Substitutions in a minibinder against dual specificity protein phosphatase 23

A phenylalanine on one helix of the target, dual specificity protein phosphatase 23 from Panheteroptera, lay against both the first and third helices of the starting design, a 64-residue minibinder. All structures and effects on binding described here were computed rather than measured.

Target sequence: MSEEYDVLAPWNFKWIIKKELAIMGYPKSEANIKYIVKQGITHLVSLSPEKQPSFEYFPNHFRWTPLDVLEFEPPSIDQIKSFINICQTAIFNGESVGVHCRLGRGRSGVMAACYLVHFYGQRPEYAVTNVRCQQPGAIETFSQEKTVYKYYDSLHTDTETEDEVDLYIRTIPRPNWDYKPRPRRFLDFDT

Starting binder: MEARFASLREALRAFRRARRIRRMARRGEELSAAEREELRSLRRALRNMPPRRFRVLIAYFRRQ

Folding the sequences together gives this model.
Amino acid sequence: MSEEYDVLAPWNFKWIIKKELAIMGYPKSEANIKYIVKQGITHLVSLSPEKQPSFEYFPNHFRWTPLDVLEFEPPSIDQIKSFINICQTAIFNGESVGVHCRLGRGRSGVMAACYLVHFYGQRPEYAVTNVRCQQPGAIETFSQEKTVYKYYDSLHTDTETEDEVDLYIRTIPRPNWDYKPRPRRFLDFDT
Amino acid sequence: MEARFASLREALRAFRRARRIRRMARRGEELSAAEREELRSLRRALRNMPPRRFRVLIAYFRRQ
Repeated sequence: MSEEYDVLAPWNFKWIIKKELAIMGYPKSEANIKYIVKQGITHLVSLSPEKQPSFEYFPNHFRWTPLDVLEFEPPSIDQIKSFINICQTAIFNGESVGVHCRLGRGRSGVMAACYLVHFYGQRPEYAVTNVRCQQPGAIETFSQEKTVYKYYDSLHTDTETEDEVDLYIRTIPRPNWDYKPRPRRFLDFDT
Repeated sequence: MEARFASLREALRAFRRARRIRRMARRGEELSAAEREELRSLRRALRNMPPRRFRVLIAYFRRQ
């Protein structure tokens, strides 16, 4: 017997950041799950309680996390923070995350925009536009769009925290990196 | 390469310790040899850190 597996991308599958984050419509078939696995995704976050993925086809060591959000509603700030925590662990381990809702546009688009805000420092207006350019129709409602701004505002840090980030930047090597770290030269005298 | 991190939690713990040590130095407190070595060890680990990992750490501490 030949074990040839058909793979088929879930509806509206898009890498928002290659090898980091993909958005998609709910994966309903074995072919959809196999496609996700072949893409290198090891953790699926489900936003749609009304359309759940086909659990019986998940391979061993594949992680699944529901963060249930009603259709046309935004995720809560706490749900966005939970999603970001999943992503930071995965990225740190060299792994990729998939997030889905029903069609991969509204709820998933909000999470993708918040991902860009957090990990890529994008302002919320730019993050929303960026996601919509990659996924037409993404971020379907005004309340969903405004939640990206609300998430951005929730990341406001106090002065002490900002000083400490600046200090960490000064301790890193001088990468060929466009962010404006305030690198001290070694001649600024690491004793 | 003795200063590699096995997990995100380990890396965050090292950064928090380094922040505390640097705050002590800014207040004029004398650092022990062990504390100075912790700072040097962290610098070595950051020098060799893949860019994706480094971005996670920076994002964590800038956006908390």

Each mutant was made from, and compared with, the best binder up to that point, called the template.

Once R52A was introduced, the design became a weaker binder in the prediction. Binder Arg52, on helix 3, had formed a salt bridge with target Glu20 and hydrogen bonds to the backbone of target Lys19 and Glu95. Alanine can supply neither, which probably explains why the mutant could not be placed reliably.

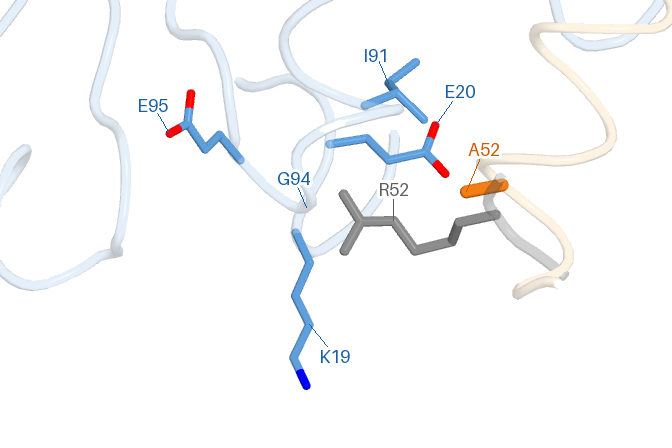
R52A near target Lys19, Glu20 and Glu95, with the old side chain in gray, the new one in orange and target residues in blue. Each close-up shows one of several predicted models, with close polar atoms joined by dashes; a bond that most other predictions lack is treated as absent in the text.

L8W was predicted to bind more loosely than the template. Binder Leu8, on helix 1, had rested against target Gln88 and Phe92. The mutant had no dependable binding position, suggesting that an indole was too bulky for this spot.

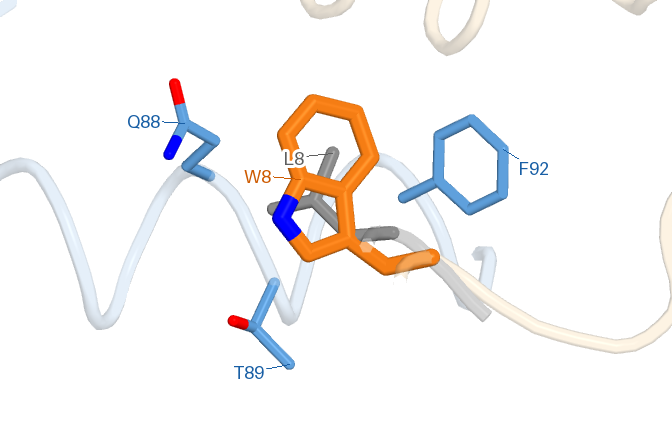
L8W beside target Gln88, Thr89 and Phe92.

The binder was altered by S7K+R22H+L46I, and its predicted grip loosened. Binder Ser7 had only grazed target Phe92, while Arg22 lay against target Tyr168 and Leu46 against target Ile172. The shorter histidine or the branching of isoleucine may have spoiled that packing, but the complex was uncertain and no single substitution could be blamed.

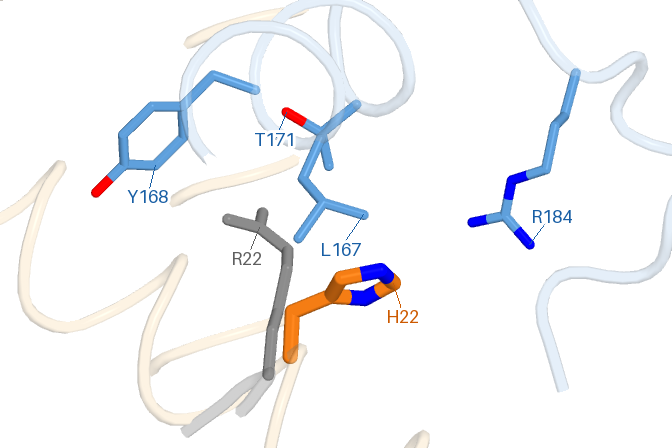
R22H, laid onto the template's pose, near target Leu167, Tyr168, Thr171 and Arg184.

In silico, the affinity of R53Y+R62F declined relative to the template. Binder Arg53 had leaned on target Phe92 and hydrogen-bonded to its backbone, and binder Arg62 had met target Val165 and Tyr179. No convincing complex emerged. Rigid rings may have fitted less well than flexible arginines at either position.

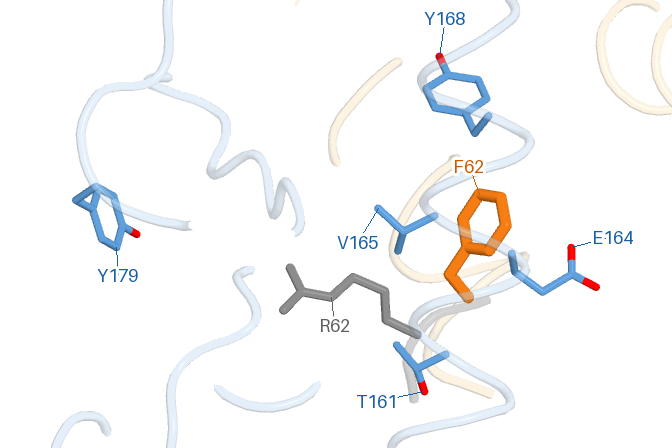
R62F among target Glu164, Val165, Tyr168 and Tyr179.

The next mutant modeled was A18Y+I58V+F61I, and it appeared to impair binding. Binder Ile58 had packed against target Ile169, whereas Ala18 only brushed target Tyr168, and Phe61 target Thr161 and Val165. Crowding at position 18 and lost packing at 58 were both plausible, but the mutant's placement was too uncertain to tell.

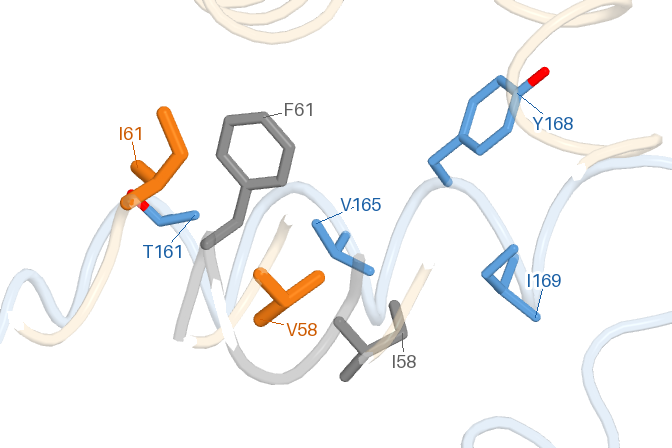
I58V and F61I near target Thr161, Val165, Tyr168 and Ile169.

With R22W+R63Y introduced, the design became a tighter predicted binder and the new template. Where binder Arg22 had met target Tyr168, tryptophan spread across target Glu164, Leu167 and Tyr168. Binder Tyr63 kept the arginine's packing against target His118 and Leu155, added His156, and hydrogen-bonded to target His156 and Arg182. Broad aromatic faces seemed to suit these patches, although the two substitutions were not tested apart.

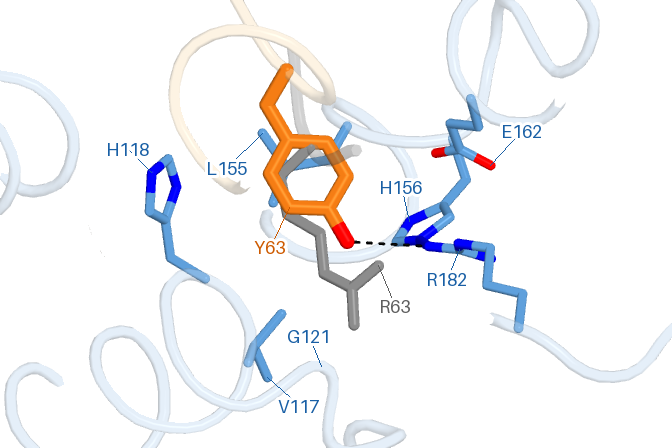
R63Y near target His118, Leu155, His156 and Arg182.

V56I was flagged by the prediction as probably looser than the template. Binder Val56 had sat among target Gln88, Ile91, Phe92 and Phe119. Isoleucine adds just one methylene group, yet the mutant had no well-defined position on the target, implying that this largely hydrophobic pocket was already full.

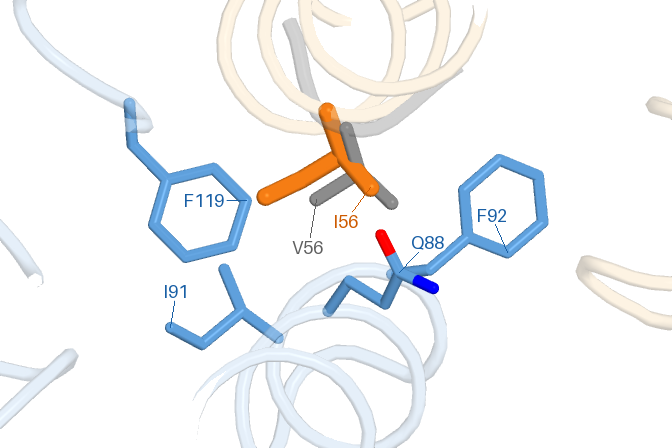
V56I among target Gln88, Ile91, Phe92 and Phe119.

The binder was changed by R19F+R53Q+F61V, and its predicted grip tightened greatly, making this the template. Binder Arg19 had by then scarcely reached target Val165, but phenylalanine packed against target Glu164, Val165 and Tyr168. Binder Gln53 preserved the arginine's contacts with target Phe92, and Val61 drew back from target Val165. Elsewhere, binder Met49 gained packing against target Phe92, and the backbones of binder Arg47 and Met49 hydrogen-bonded to target Arg174. The new ring against a nonpolar helix face was an attractive explanation, but no mutant isolated it.

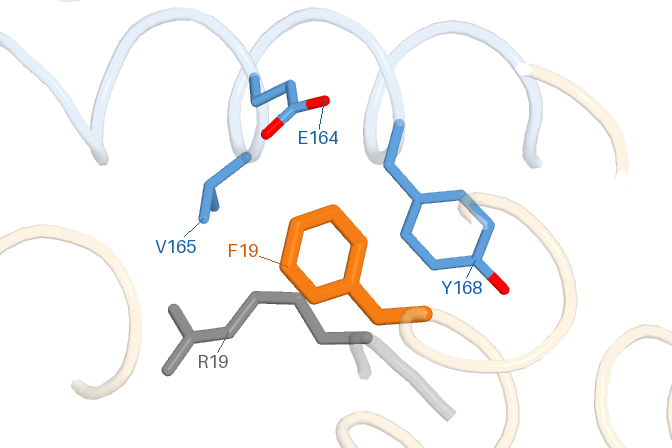
R19F beside target Glu164, Val165 and Tyr168.

The computed affinity of Y60T+R62W fell far below the template's. At binder position 60, packing against target Gln88 gave way to a hydrogen bond. Binder Arg62 had made a salt bridge with target Asp166 and a hydrogen bond to the backbone of target Lys180. Tryptophan lost both, packing instead against target Glu162, Val165, Asp166 and Arg182. Binder Leu46 also left target Ile172, though Arg27 gained a salt bridge with target Glu164. Removing a positive charge from this acidic neighborhood may have contributed to the decline.

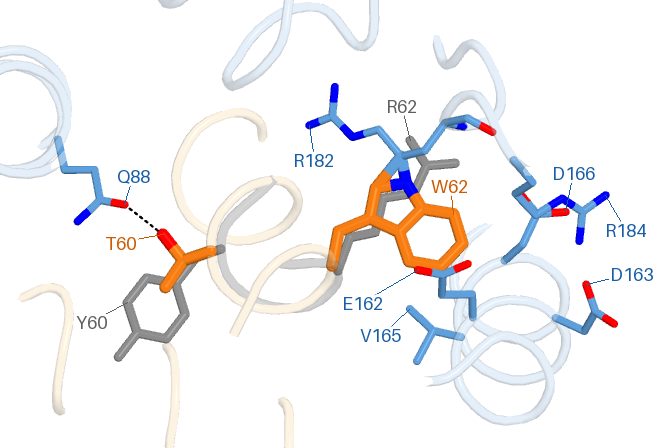
R62W and Y60T with target Gln88, Glu162, Val165, Asp166 and Arg182.

When A18S was modeled, it appeared to enhance binding, and it was carried forward. Binder Ala18 had hardly touched target Tyr168, whereas serine hydrogen-bonded to it. A small hydroxyl seemed a good partner for the tyrosine, adding a polar contact with little bulk. Binder Phe15 also gained packing against target Val165, and Arg27 a salt bridge with target Glu164, while Arg62 lost its bond to target Lys180.

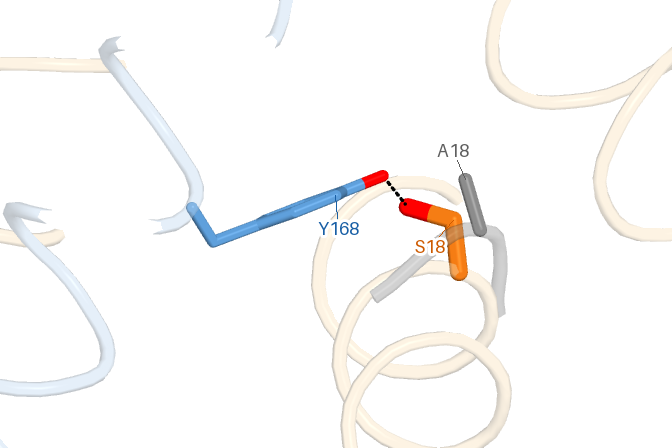
A18S beside target Tyr168.

Once F54Y was introduced, the design became a much weaker predicted binder. Binder Phe54 had lain against target Arg174 and Trp177, while tyrosine met Pro175 and Trp177. The recently gained contacts of binder Phe15 and Arg27 disappeared too. Accommodating the hydroxyl may have moved the ring and disturbed the seating of helix 1 in this template.

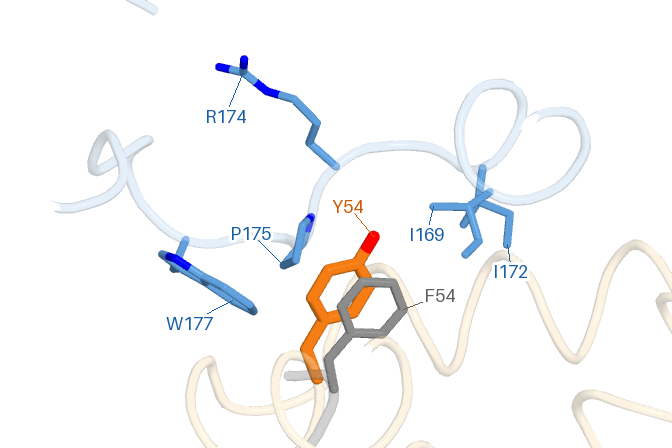
F54Y near target Arg174, Pro175 and Trp177.

S7T+V56I was predicted to bind far more loosely than the template. Binder Ser7 had been marginal to target Phe92, while Val56 still filled its pocket, and the mutant yielded no trustworthy complex. The earlier result with V56I alone made crowding the likelier cause, though threonine could have added to the loss.

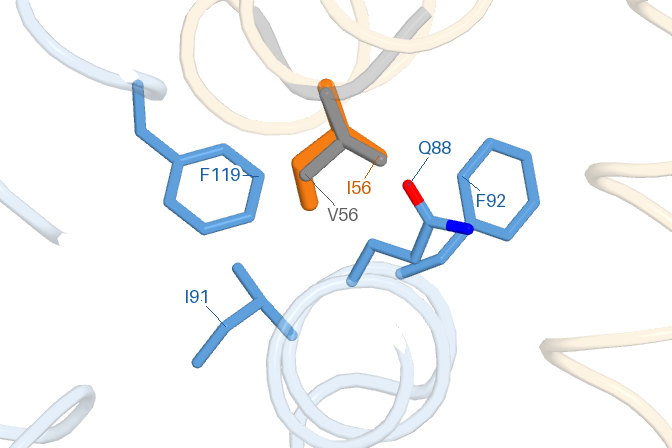
V56I, laid onto the template's pose, among target Gln88, Ile91, Phe92 and Phe119.

The binder was altered by R23K, and its predicted grip stayed about the same, so the template was retained. Binder Arg23 had packed against target Glu164 and formed a salt bridge with it, whereas lysine made only glancing contact. Binder Phe15, Arg27 and Arg52 also lost contacts with target Val165, Glu164 and Ile91, respectively. The contacts did not explain why these losses cost so little.

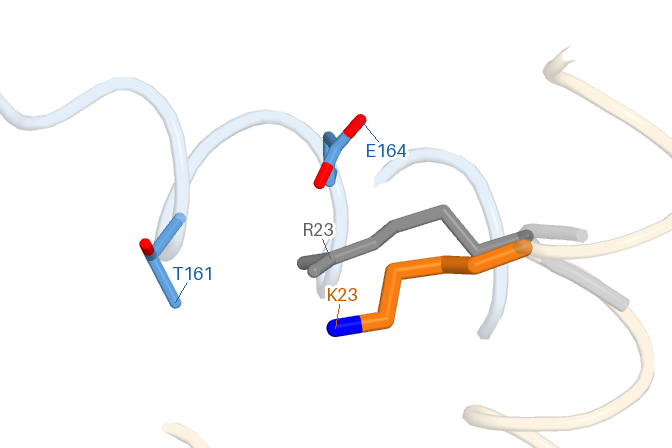
R23K near target Thr161 and Glu164.

In silico, the affinity of R43V+R47A+F54Y improved, and this mutant became the template. Binder Arg43 had hydrogen-bonded to target Thr171 and formed a salt bridge with Asp190, while valine only skimmed target Tyr168, Ile172 and Pro173. Binder Ala47 kept the packing against target Pro173 and made a backbone hydrogen bond to target Arg174, which Arg47 had by then lost. Binder Tyr54 now rested on target Arg174. Since F54Y alone had been strongly unfavorable, the smaller side chains on helix 2 may have let the target loop settle in a way that accommodated it.

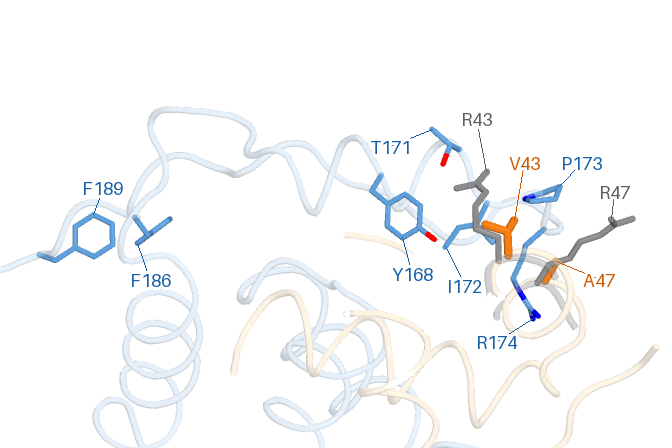
R43V and R47A near target Tyr168, Thr171, Ile172, Pro173 and Arg174.

Modeling Q53Y+Y54D+Y63Q suggested severely impaired binding. Binder Gln53 had held target Phe92, Tyr54 had lain on target Arg174, and Tyr63 had covered target His118, Leu155 and His156. The mutant could not be positioned with confidence. Loss of aromatic packing was one possible cause, and the tyrosine at 53, also present in an earlier weakened mutant, was another.

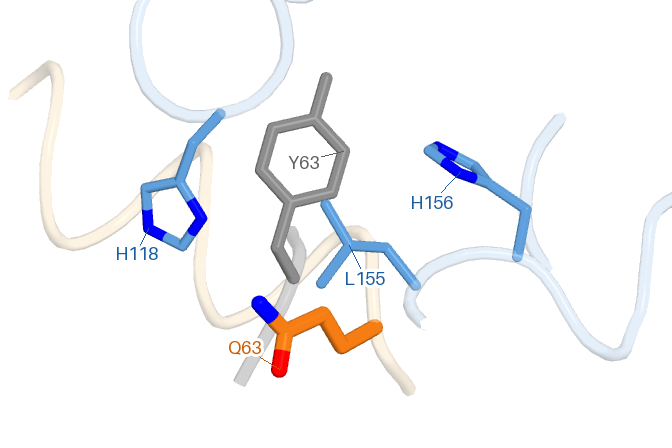
Y63Q beside target His118, Leu155 and His156.

With A47I introduced, the design became a far weaker binder in the prediction. Isoleucine still touched target Pro173, but the alanine's backbone hydrogen bond to target Arg174 was gone and the binder shifted. Binder Leu46 lost its hold on target Ile172 and Arg174, and Arg23 its salt bridge with target Glu164. Because the longer arginine had been tolerated here, branching close to the backbone seemed a likelier problem than size alone.

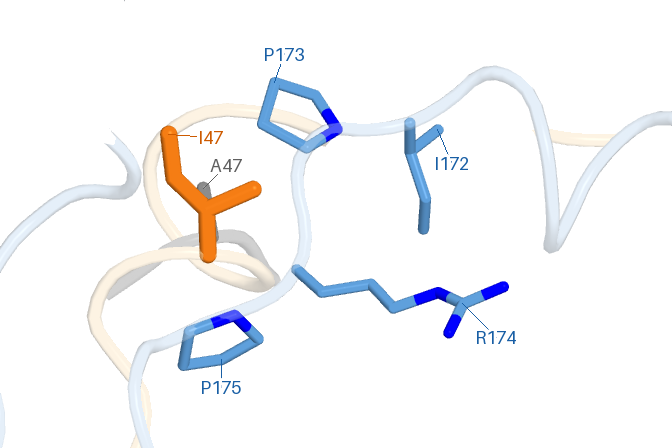
A47I near target Ile172, Pro173, Arg174 and Pro175.

N48H was flagged by the prediction as probably much looser than the template. Binder Asn48 had lightly touched target Arg174, and histidine was just as marginal against target Pro175. Farther away, binder Phe15 lost its packing against target Val165, and Arg27 its salt bridge with target Glu164. The local contacts did not account for so large a decline.

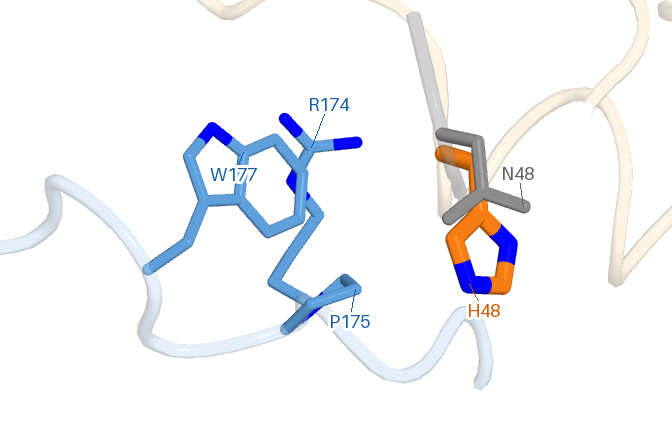
N48H near target Arg174, Pro175 and Trp177.

The best design overall carried A18S+R19F+R22W+R43V+R47A+R53Q+F54Y+F61V+R63Y. It was predicted to bind far better than the starting binder, with a confidently modeled interface.

Final binder: MEARFASLREALRAFRRSFRIWRMARRGEELSAAEREELRSLVRALANMPPRQYRVLIAYVRYQ

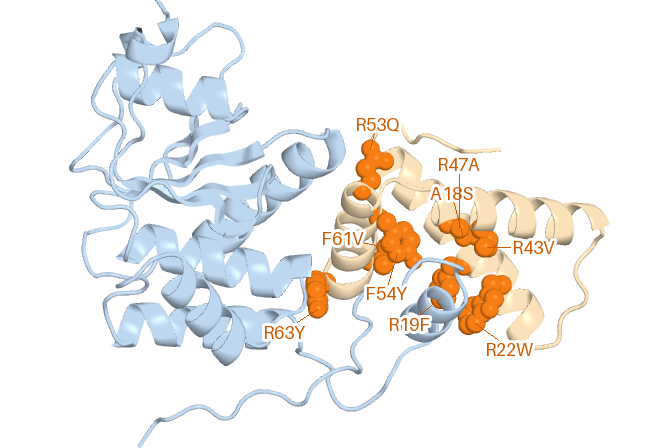
The final complex, with the target in pale blue, the binder in pale orange and side chains that differ from the start as orange spheres.

On binder helix 3, the predictions favored valine at 56, in the pocket beside target Phe92, and arginine at 52, reaching target Lys19 and Glu20. The best design also kept Arg55 and Arg62 paired with target Glu20 and Asp166, and placed Gln53 against target Phe92 and Tyr63 against target His118, Leu155 and His156, though none of these was tested alone. On helix 1, the predictions favored leucine at 8 against target Phe92 and a small hydroxyl at 18 for target Tyr168. Aromatic rings at 19 and 22, each gained alongside other substitutions, covered the same tyrosine. On helix 2, they favored a combination of small side chains at 43 and 47, with the binder backbone hydrogen-bonding to target Arg174.

The predictions disfavored extra bulk at binder positions 8 and 56, truncation at 52, isoleucine at 47 and histidine at 48. Aromatic rings at 53 or 62 appeared only in combinations predicted to bind more weakly, and tyrosine at 54 was accepted only together with the smaller side chains on helix 2.